# Antibody substitutions against a putative adenylyl-sulfate kinase

The target is a putative bacterial adenylyl-sulfate kinase: MVIWMTGISGAGKTTIANSIIKSYKHKFPNLVNLDGDVIRQMYEDDLGYEEKDRIRQIKRIQKLCLFLENQNLIVIVSALYSNTELMDWNRKNFSEYFEIYLKATIDLVKERDPKGIYEKFAKGEEKNLVGLDIAWHEPKKPNLVIDMDKTKSFSDVKKNIIKNLHFLK

The starting antibody Fv, numbered sequentially along each chain: VH: EVQLVQSGAEVKKPGESLKISCKGSGYNIAWSFIGWVRQMPGKGLEWMGIIIPDLSVTRYSPSFQGQVTISADKSITTAYLQWSSLKASDTAMYYCARFDLIKGFDYWGQGTLVTVSS VL: DIVMTQTPLSSPVTLGQPASISCRSSQSVTKSRLYLDLSWLQQRPGQPPRLLIYDADYRASGVPDRFSGSGAGTDFTLKISRVEAEDVGVYYCMQDYVFPLTFGGGTKVEIK

This is the structural model for those sequences.
Amino acid sequence: MVIWMTGISGAGKTTIANSIIKSYKHKFPNLVNLDGDVIRQMYEDDLGYEEKDRIRQIKRIQKLCLFLENQNLIVIVSALYSNTELMDWNRKNFSEYFEIYLKATIDLVKERDPKGIYEKFAKGEEKNLVGLDIAWHEPKKPNLVIDMDKTKSFSDVKKNIIKNLHFLK
Amino acid sequence: EVQLVQSGAEVKKPGESLKISCKGSGYNIAWSFIGWVRQMPGKGLEWMGIIIPDLSVTRYSPSFQGQVTISADKSITTAYLQWSSLKASDTAMYYCARFDLIKGFDYWGQGTLVTVSS
Amino acid sequence: DIVMTQTPLSSPVTLGQPASISCRSSQSVTKSRLYLDLSWLQQRPGQPPRLLIYDADYRASGVPDRFSGSGAGTDFTLKISRVEAEDVGVYYCMQDYVFPLTFGGGTKVEIK
């Protein structure tokens, strides 16, 4: 099973995924976390943040997910970049697929700015940010959409996700 | 700065057991695969199997299933290749390599020569 | 199993001239045309293999730009634009699309 969580930087993907792993890993030892930033570090940041390299990053994650699912693992993915072709590939190729969109406005993620990347972009020290100088392509067919601008806490987001993931019951 | 350092050359007799090692450094082992590749004298490369040390997931080539054991100790970042009973036909160079699902085998150990003869 | 067939088996080349190595798979090594699950390795005499090209056309770190890869589906090519003395060795293609992982039989590049 592949649980794919997407959204722009700062939407809460990593925080929520880590919280789910912390709560459920001991009960479900086959539960694994694939964080896009960790995957970049594993490959010594050989891919940049231009759109071509973002597509290659997602393809790398997709291939790892396909392998891990075939080993009967339950994979939680935190991945930023999205487009119609990549998401359609996920739906076609994973045997069990659940897509979560953490929807957040640019204003919300600029306020949070947990990585400082939006501040750097404003100073001209950063470029190739999705939602600013790279187009954000909203997922067209997510199984679950969570409006992060309207949520009160990440705990409520996590509860909503768990309610929709029947294998965790 | 990724390095894979293998144990030294071995001279063995048929029927003896053997365990050779591959110690990795300079990389995150959590999502890294360690693969084993055989090269018989004057021949090409043959994939034997892989392990993901953090997950204890192992996959063997059908040609080597039941012939060898691949294991790992993630606490010391070391993978192992083991025979319970060597044959003369096991005489070969054995490489460990980091396997990446996108790059393939991107970093290689220096090789361990195993010679099995009476 | 996917059989990887390399041609030529031997490629004697004049120093500074191009070399071209072919690799053909018995079935497609791409899923949904989004992935190119083919890499090229170089093995110099007396040395372990070294990654040259991955994802069919992406040069590994530290690989000179005289090496290039191309192809899709079942047909892949490694080119050396100008062969240097250090390029002597055996070149292998490898697929990691499906298990078991399989290598081509190798192509020996040598200076004539």
């Amino acid at each position: 099973m592949v649980i794919w969580m997407t959204g722009i930087s700062g939407a809460g993907k990593t925080t929520i995924a880590n919280s789910i792993i912390k709560s459920y890993k001991h009960k479900f030892p086959n539960l694994v976390n694939l964080d896009g930033d960790v995957i970049r570090q594993m490959y010594e940041d050989d891919l940049g943040y231009e759109e071509k390299d973002r597509i290659r990053q997602i393809k790398r994650i997709q291939k790892l997910c396909l392998f891990l699912e075939n080993q009967n693992l339950i994979v939680i993915v935190s991945a930023l970049y999205s487009n119609t072709e990549l998401m359609d590939w996920n739906r076609k190729n994973f045997s069990e697929y659940f897509e979560i969109y953490l929807k957040a406005t640019i204003d919300l993620v600029k306020e949070r700015d947990p990585k400082g990347i939006y501040e750097k972009f404003a100073k001209g020290e950063e470029k190739n940010l999705v939602g600013l100088d790279i187009a954000w392509h909203e997922p067209k067919k997510p199984n679950l959409v969570i409006d992060m601008d309207k949520t009160k806490s990440f705990s409520d987001v996590k509860k909503n996700i768990i309610k929709n993931l029947h294998f965790l019951k | 700065e990724v390095q894979l350092v293998q144990s030294g050359a071995e001279v063995k007799k048929p029927g003896e057991s053997l365990k050779i090692s591959c110690k990795g450094s300079g990389y995150n082992i959590a999502w890294s695969f360690i693969g084993w590749v055989r090269q018989m004298p004057g021949k090409g490369l043959e994939w034997m199997g892989i392990i993901i040390p953090d997950l204890s997931v192992t996959r063997y080539s059908p040609s080597f299933q039941g012939q060898v054991t691949i294991s790992a100790d993630k606490s010391i970042t070391t993978a192992y290749l083991q025979w319970s009973s060597l044959k003369a036909s096991d005489t070969a160079m054995y490489y460990c390599a980091r396997f990446d699902l996108i790059k393939g085998f991107d970093y290689w150990g220096q090789g361990t020569l195993v010679t099995v003869s009476s | 199993d996917i059989v990887m067939t390399q041609t030529p088996l031997s490629s004697p080349v004049t120093l500074g001239q191009p070399a071209s190595i072919s690799c053909r798979s018995s079935q497609s090594v791409t899923k949904s045309r989004l992935y190119l699950d083919l890499s090229w390795l170089q093995q110099r005499p007396g040395q372990p293999p070294r990654l040259l090209i991955y994802d069919a056309d992406y040069r590994a770190s530290g690989v000179p730009d005289r090496f290039s890869g191309s192809g899709a589906g079942t047909d892949f090519t490694l080119k050396i634009s100008r062969v240097e003395a250090e390029d002597v060795g055996v070149y292998y293609c490898m697929q990691d699309y499906v298990f078991p992982l399989t290598f081509g039989g190798g192509t020996k590049v040598e200076i004539k």

Every structure and binding outcome here is predicted; nothing is measured.

## 1. H:I50V/L:Y35R

The modeled complex suggests that H:I50V/L:Y35R loosens binding relative to the start. The substitutions lie in CDR-H2 and CDR-L1 (H: and L: mark the heavy and light chains; unprefixed residues are the target's). Neither design docks convincingly, so contacts cannot explain the loss. The start remains the current lead.

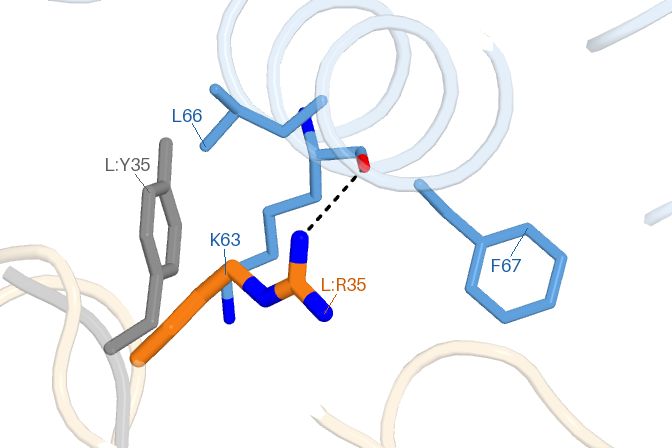
L:Y35R near K63, L66 and F67, with the old binder overlaid on the new pose, the old side chain gray, the new one orange and target residues blue. Only one of the repeated predictions is pictured each time, with dashes for its possible hydrogen bonds; the description keeps to bonds found in a majority of the models.

## 2. H:Y107H/L:D96W

H:Y107H/L:D96W makes for an essentially unchanged binder in the prediction. Altering both CDR3 loops leaves the binding mode uncertain, and neither substitution is kept.

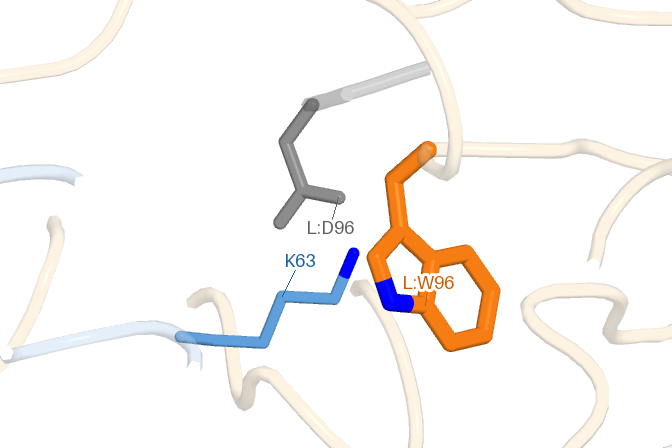
L:D96W with target residue K63.

## 3. H:W31F/L:L34I

Per the model, H:W31F/L:L34I probably leaves recognition about the same. These CDR1 substitutions preserve aromatic and aliphatic character, respectively, but there is still no reliable pose to interpret. The current lead stands.

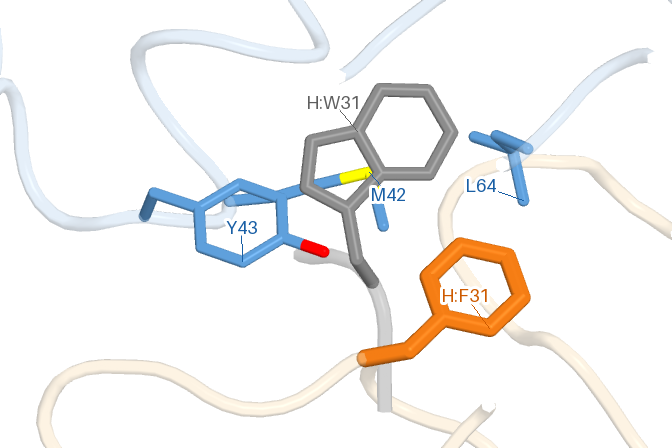
H:W31F near M42, Y43 and L64, with the old binder overlaid on the new pose.

## 4. L:K31D/L:F99W

Once L:K31D/L:F99W is in the sequence, predicted affinity is higher. A credible pose appears: L:D31 in CDR-L1 hydrogen-bonds to W89, and L:W99 in CDR-L3 rests against the helical residue F67. Unlike lysine, aspartate can accept a hydrogen bond from an indole NH, which may help, although either substitution could be responsible. This mutant becomes the current lead.

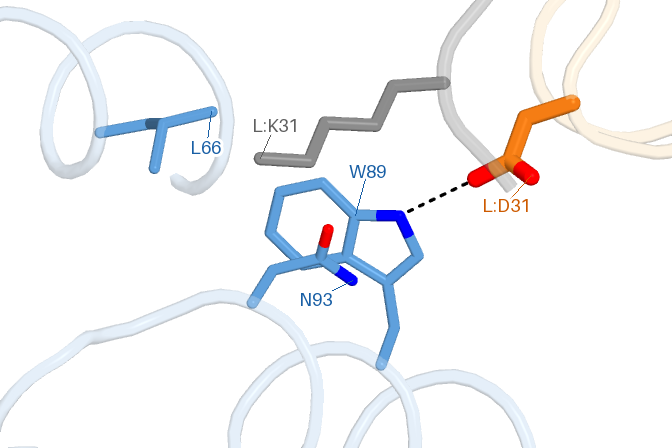
L:K31D with L66, W89 and N93.

## 5. H:Y27F/H:L55D

In the H:Y27F/H:L55D mutant, the modeled interaction is greatly weakened. In the current lead, H:Y27 only grazes M42 and E44, while H:L55 brushes V32, L68 and L73; the mutant has no dependable pose. A charge beside those three hydrophobic residues is plausibly costly, but the missing tyrosine hydroxyl may also matter. Both substitutions are dropped.

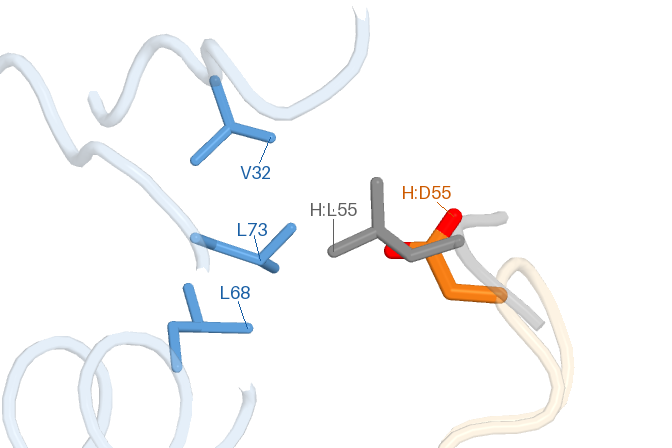
H:L55D with V32, L68 and L73.

## 6. H:I102Y/L:Y35I

Modeling suggests that H:I102Y/L:Y35I loosens binding compared with the current lead. H:I102 in CDR-H3 nestles against L47, K59 and R60, whereas the bulkier tyrosine contacts R56 and R60. L:I35 still meets K59 but lacks the hydrogen bond that L:Y35 makes to Q62. Either loss could explain the decline, and the pair is set aside.

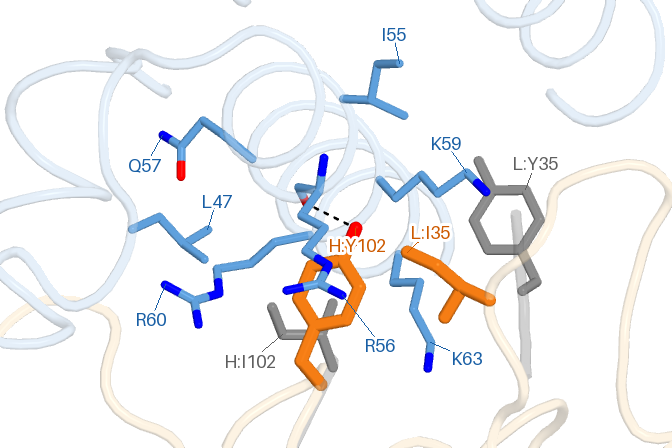
H:I102Y/L:Y35I among target residues including L47, R56, K59 and R60.

## 7. H:D100V/L:W99N

H:D100V/L:W99N makes for a worse predicted binder. H:V100 retains contact with Y43 and adds M42, but cannot form the aspartate's salt bridge to R60. L:N99 gives up F67 and finds no stable partner.

The pose also shifts: H:F33 leaves L64 and H:I50 leaves F67. New contacts, including a backbone hydrogen bond between H:L101 and Y43, apparently fail to compensate. The current lead stays.

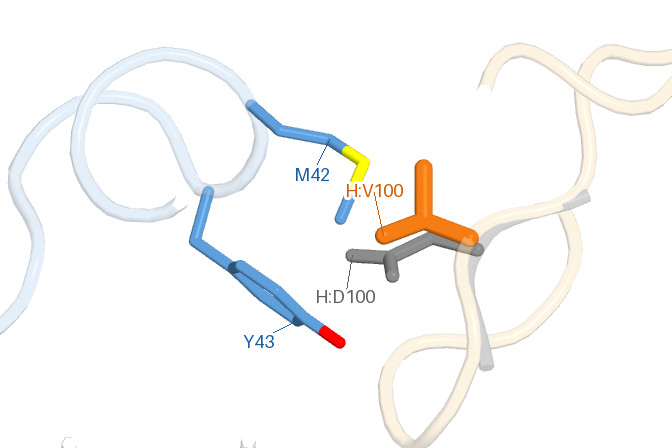
H:D100V near M42 and Y43, with the old binder overlaid on the new pose.

## 8. H:V57L/L:W99Y

Per the model, H:V57L/L:W99Y probably enhances recognition by a wide margin. H:L57 in CDR-H2 contacts F67 and Q71 just as valine does, while L:Y99 only skims the F67 that tryptophan rests against.

Elsewhere, H:T58 gains a backbone hydrogen bond to Q71, H:R59 reaches N70 and H:N28 bonds to the M42 backbone, although the H:R98 salt bridge to E44 is among the losses. The pair may let CDR-H2 settle better along the helix, but neither substitution is tested alone. Both carry forward.

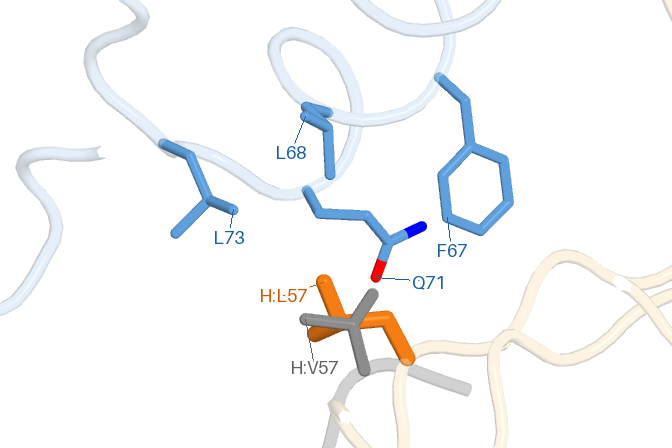
H:V57L with F67, L68, Q71 and L73.

## 9. L:L34D

With L:L34D in the sequence, expected affinity is lower. The CDR-L1 leucine lies against I55, E85 and L86; aspartate loses that packing and puts a negative charge close to E85. Repulsion and reduced hydrophobic burial are likely causes, and a salt bridge from L:D31 to K92 also disappears. The current lead keeps leucine.

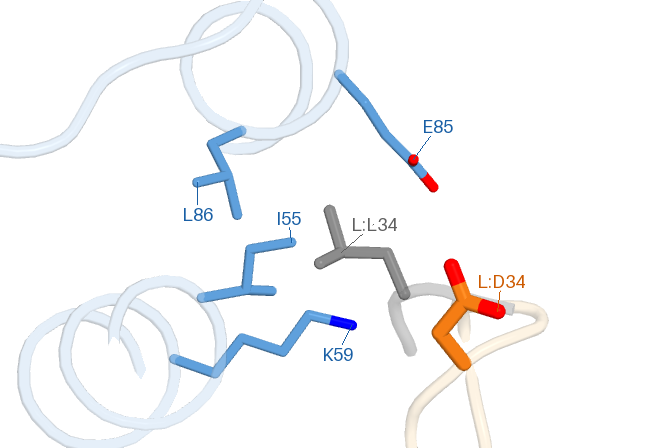
L:L34D with I55, K59, E85 and L86.

## 10. L:Y54W

In the L:Y54W mutant, the predicted interaction is strengthened. Tyrosine at this framework position scarcely reaches R56, whereas tryptophan makes firm contact, presumably because its broader ring offers the arginine more surface. H:W31 also picks up V32. This mutant becomes the current lead.

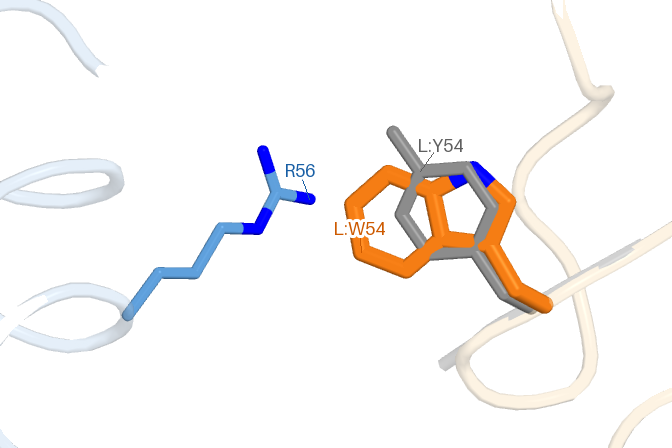
L:Y54W with target residue R56.

## 11. H:I52D

The modeled complex suggests that H:I52D sharply loosens binding. H:I52 in CDR-H2 presses against F67, and with aspartate there, no trustworthy pose remains. Burying a carboxylate against a phenyl ring strips away its water without supplying a polar partner, which probably explains the collapse. Isoleucine stays.

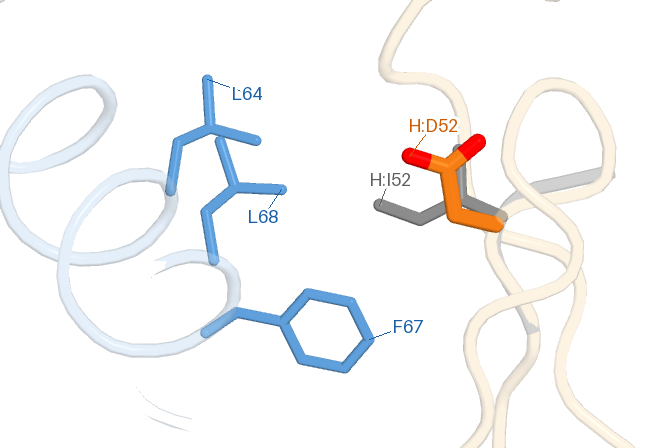
H:I52D with L64, F67 and L68.

## 12. H:I102D

H:I102D makes for a worse binder in the model. The aspartate contacts R56 and forms a salt bridge to R60, but loses L47 and K59, just as tyrosine does in mutant 6. Meanwhile, H:D100 loses its own bridge to R60. The mutant thus seems to sacrifice packing merely to hand R60 a different partner, and gains elsewhere, such as L:D96 pairing with K63, do not rescue it. The current lead is retained.

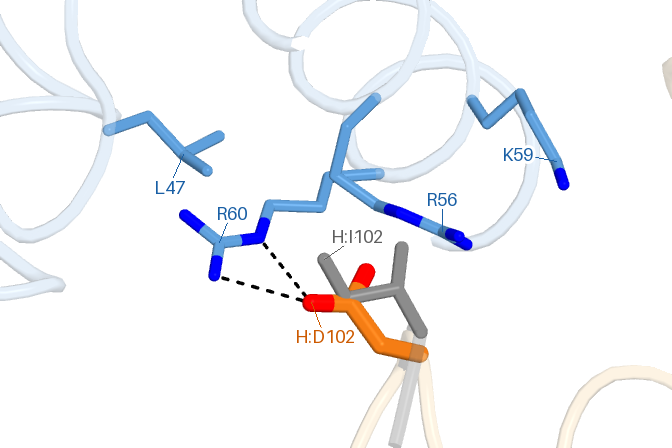
H:I102D with L47, R56, K59 and R60.

## 13. H:D100W/L:W54Q

Per the model, H:D100W/L:W54Q probably impairs recognition severely. The substitutions remove both the carboxylate paired with R60 and the ring lying against R56, and the antibody can no longer be placed with confidence. H:D100 sits near the like-charged D46, yet both mutants that replace it fare worse. This hints that the salt bridge outweighs the repulsion, though each mutant carries a second change. The pair is discarded.

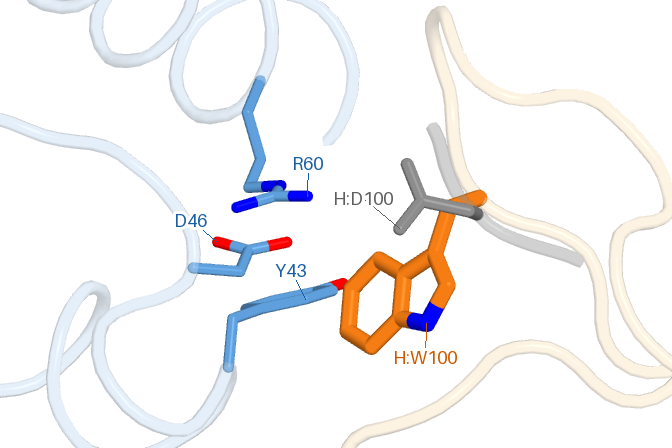
H:D100W near Y43, D46 and R60, with the mutant overlaid on the earlier design's pose.

## 14. H:A30T/L:L36I

Once H:A30T/L:L36I is in place, computed affinity is higher. The substituted residues explain little: H:T30 lightly touches V38 as well as M42, and L:I36, like leucine, just grazes K59.

The benefit may be indirect, since H:W31 gains I39, H:V2 meets E44 and H:R98 recovers its salt bridge to E44. In exchange, L:D55 loses its bridge to K59, and L:D96 its backbone hydrogen bond to K63. Both substitutions are kept.

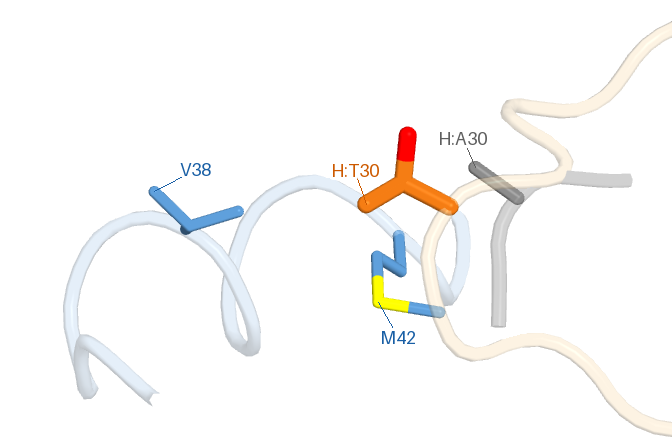
H:A30T with V38 and M42.

## What this target wants from a binder

Mutant 14 is the best design overall, with far better predicted binding than the start. It carries H:A30T/H:V57L/L:K31D/L:L36I/L:Y54W/L:F99Y.

Its sequence is: VH: EVQLVQSGAEVKKPGESLKISCKGSGYNITWSFIGWVRQMPGKGLEWMGIIIPDLSLTRYSPSFQGQVTISADKSITTAYLQWSSLKASDTAMYYCARFDLIKGFDYWGQGTLVTVSS VL: DIVMTQTPLSSPVTLGQPASISCRSSQSVTDSRLYIDLSWLQQRPGQPPRLLIWDADYRASGVPDRFSGSGAGTDFTLKISRVEAEDVGVYYCMQDYVYPLTFGGGTKVEIK

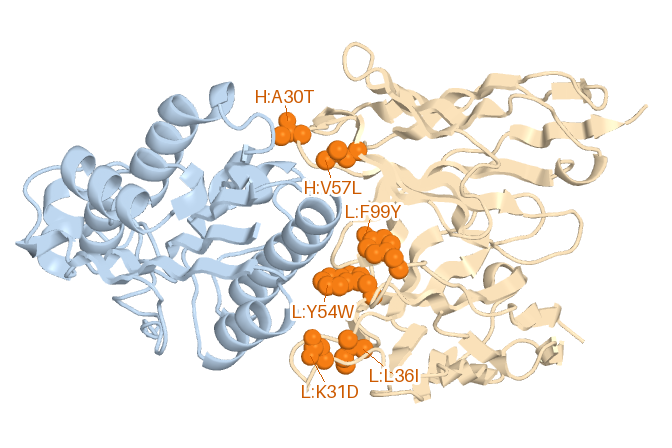
The whole final complex, with the target pale blue, the binder pale orange and side chains that differ from the start as orange spheres.

The predictions favor hydrophobic side chains around L64, F67 and L68. H:F33, H:I50, H:I52 and H:L57 surround F67, while H:W31 covers the neighboring patch that includes V32, I39 and M42.

Along the basic stretch from R56 to K63, they favor packing combined with complementary charge: tryptophan at L:54, aliphatic residues at H:101 and H:102, and aspartates at H:100, L:37 and L:55. H:R98 and H:K103 answer the acidic loop residues E44 and D46. In CDR-L1, the preferred design has L:D31 and L:Y35 hydrogen-bonding to W89 and Q62, with a nonpolar L:L34 against L86. Several of these preferences rest on modeled contacts alone or on paired substitutions.

The clearest thing to avoid is aspartate in place of a packing residue at H:52, H:102 or L:34, even where a salt bridge is on offer. More tentatively, the predictions disfavor an acid at H:55 and a hydrophobic replacement for H:D100.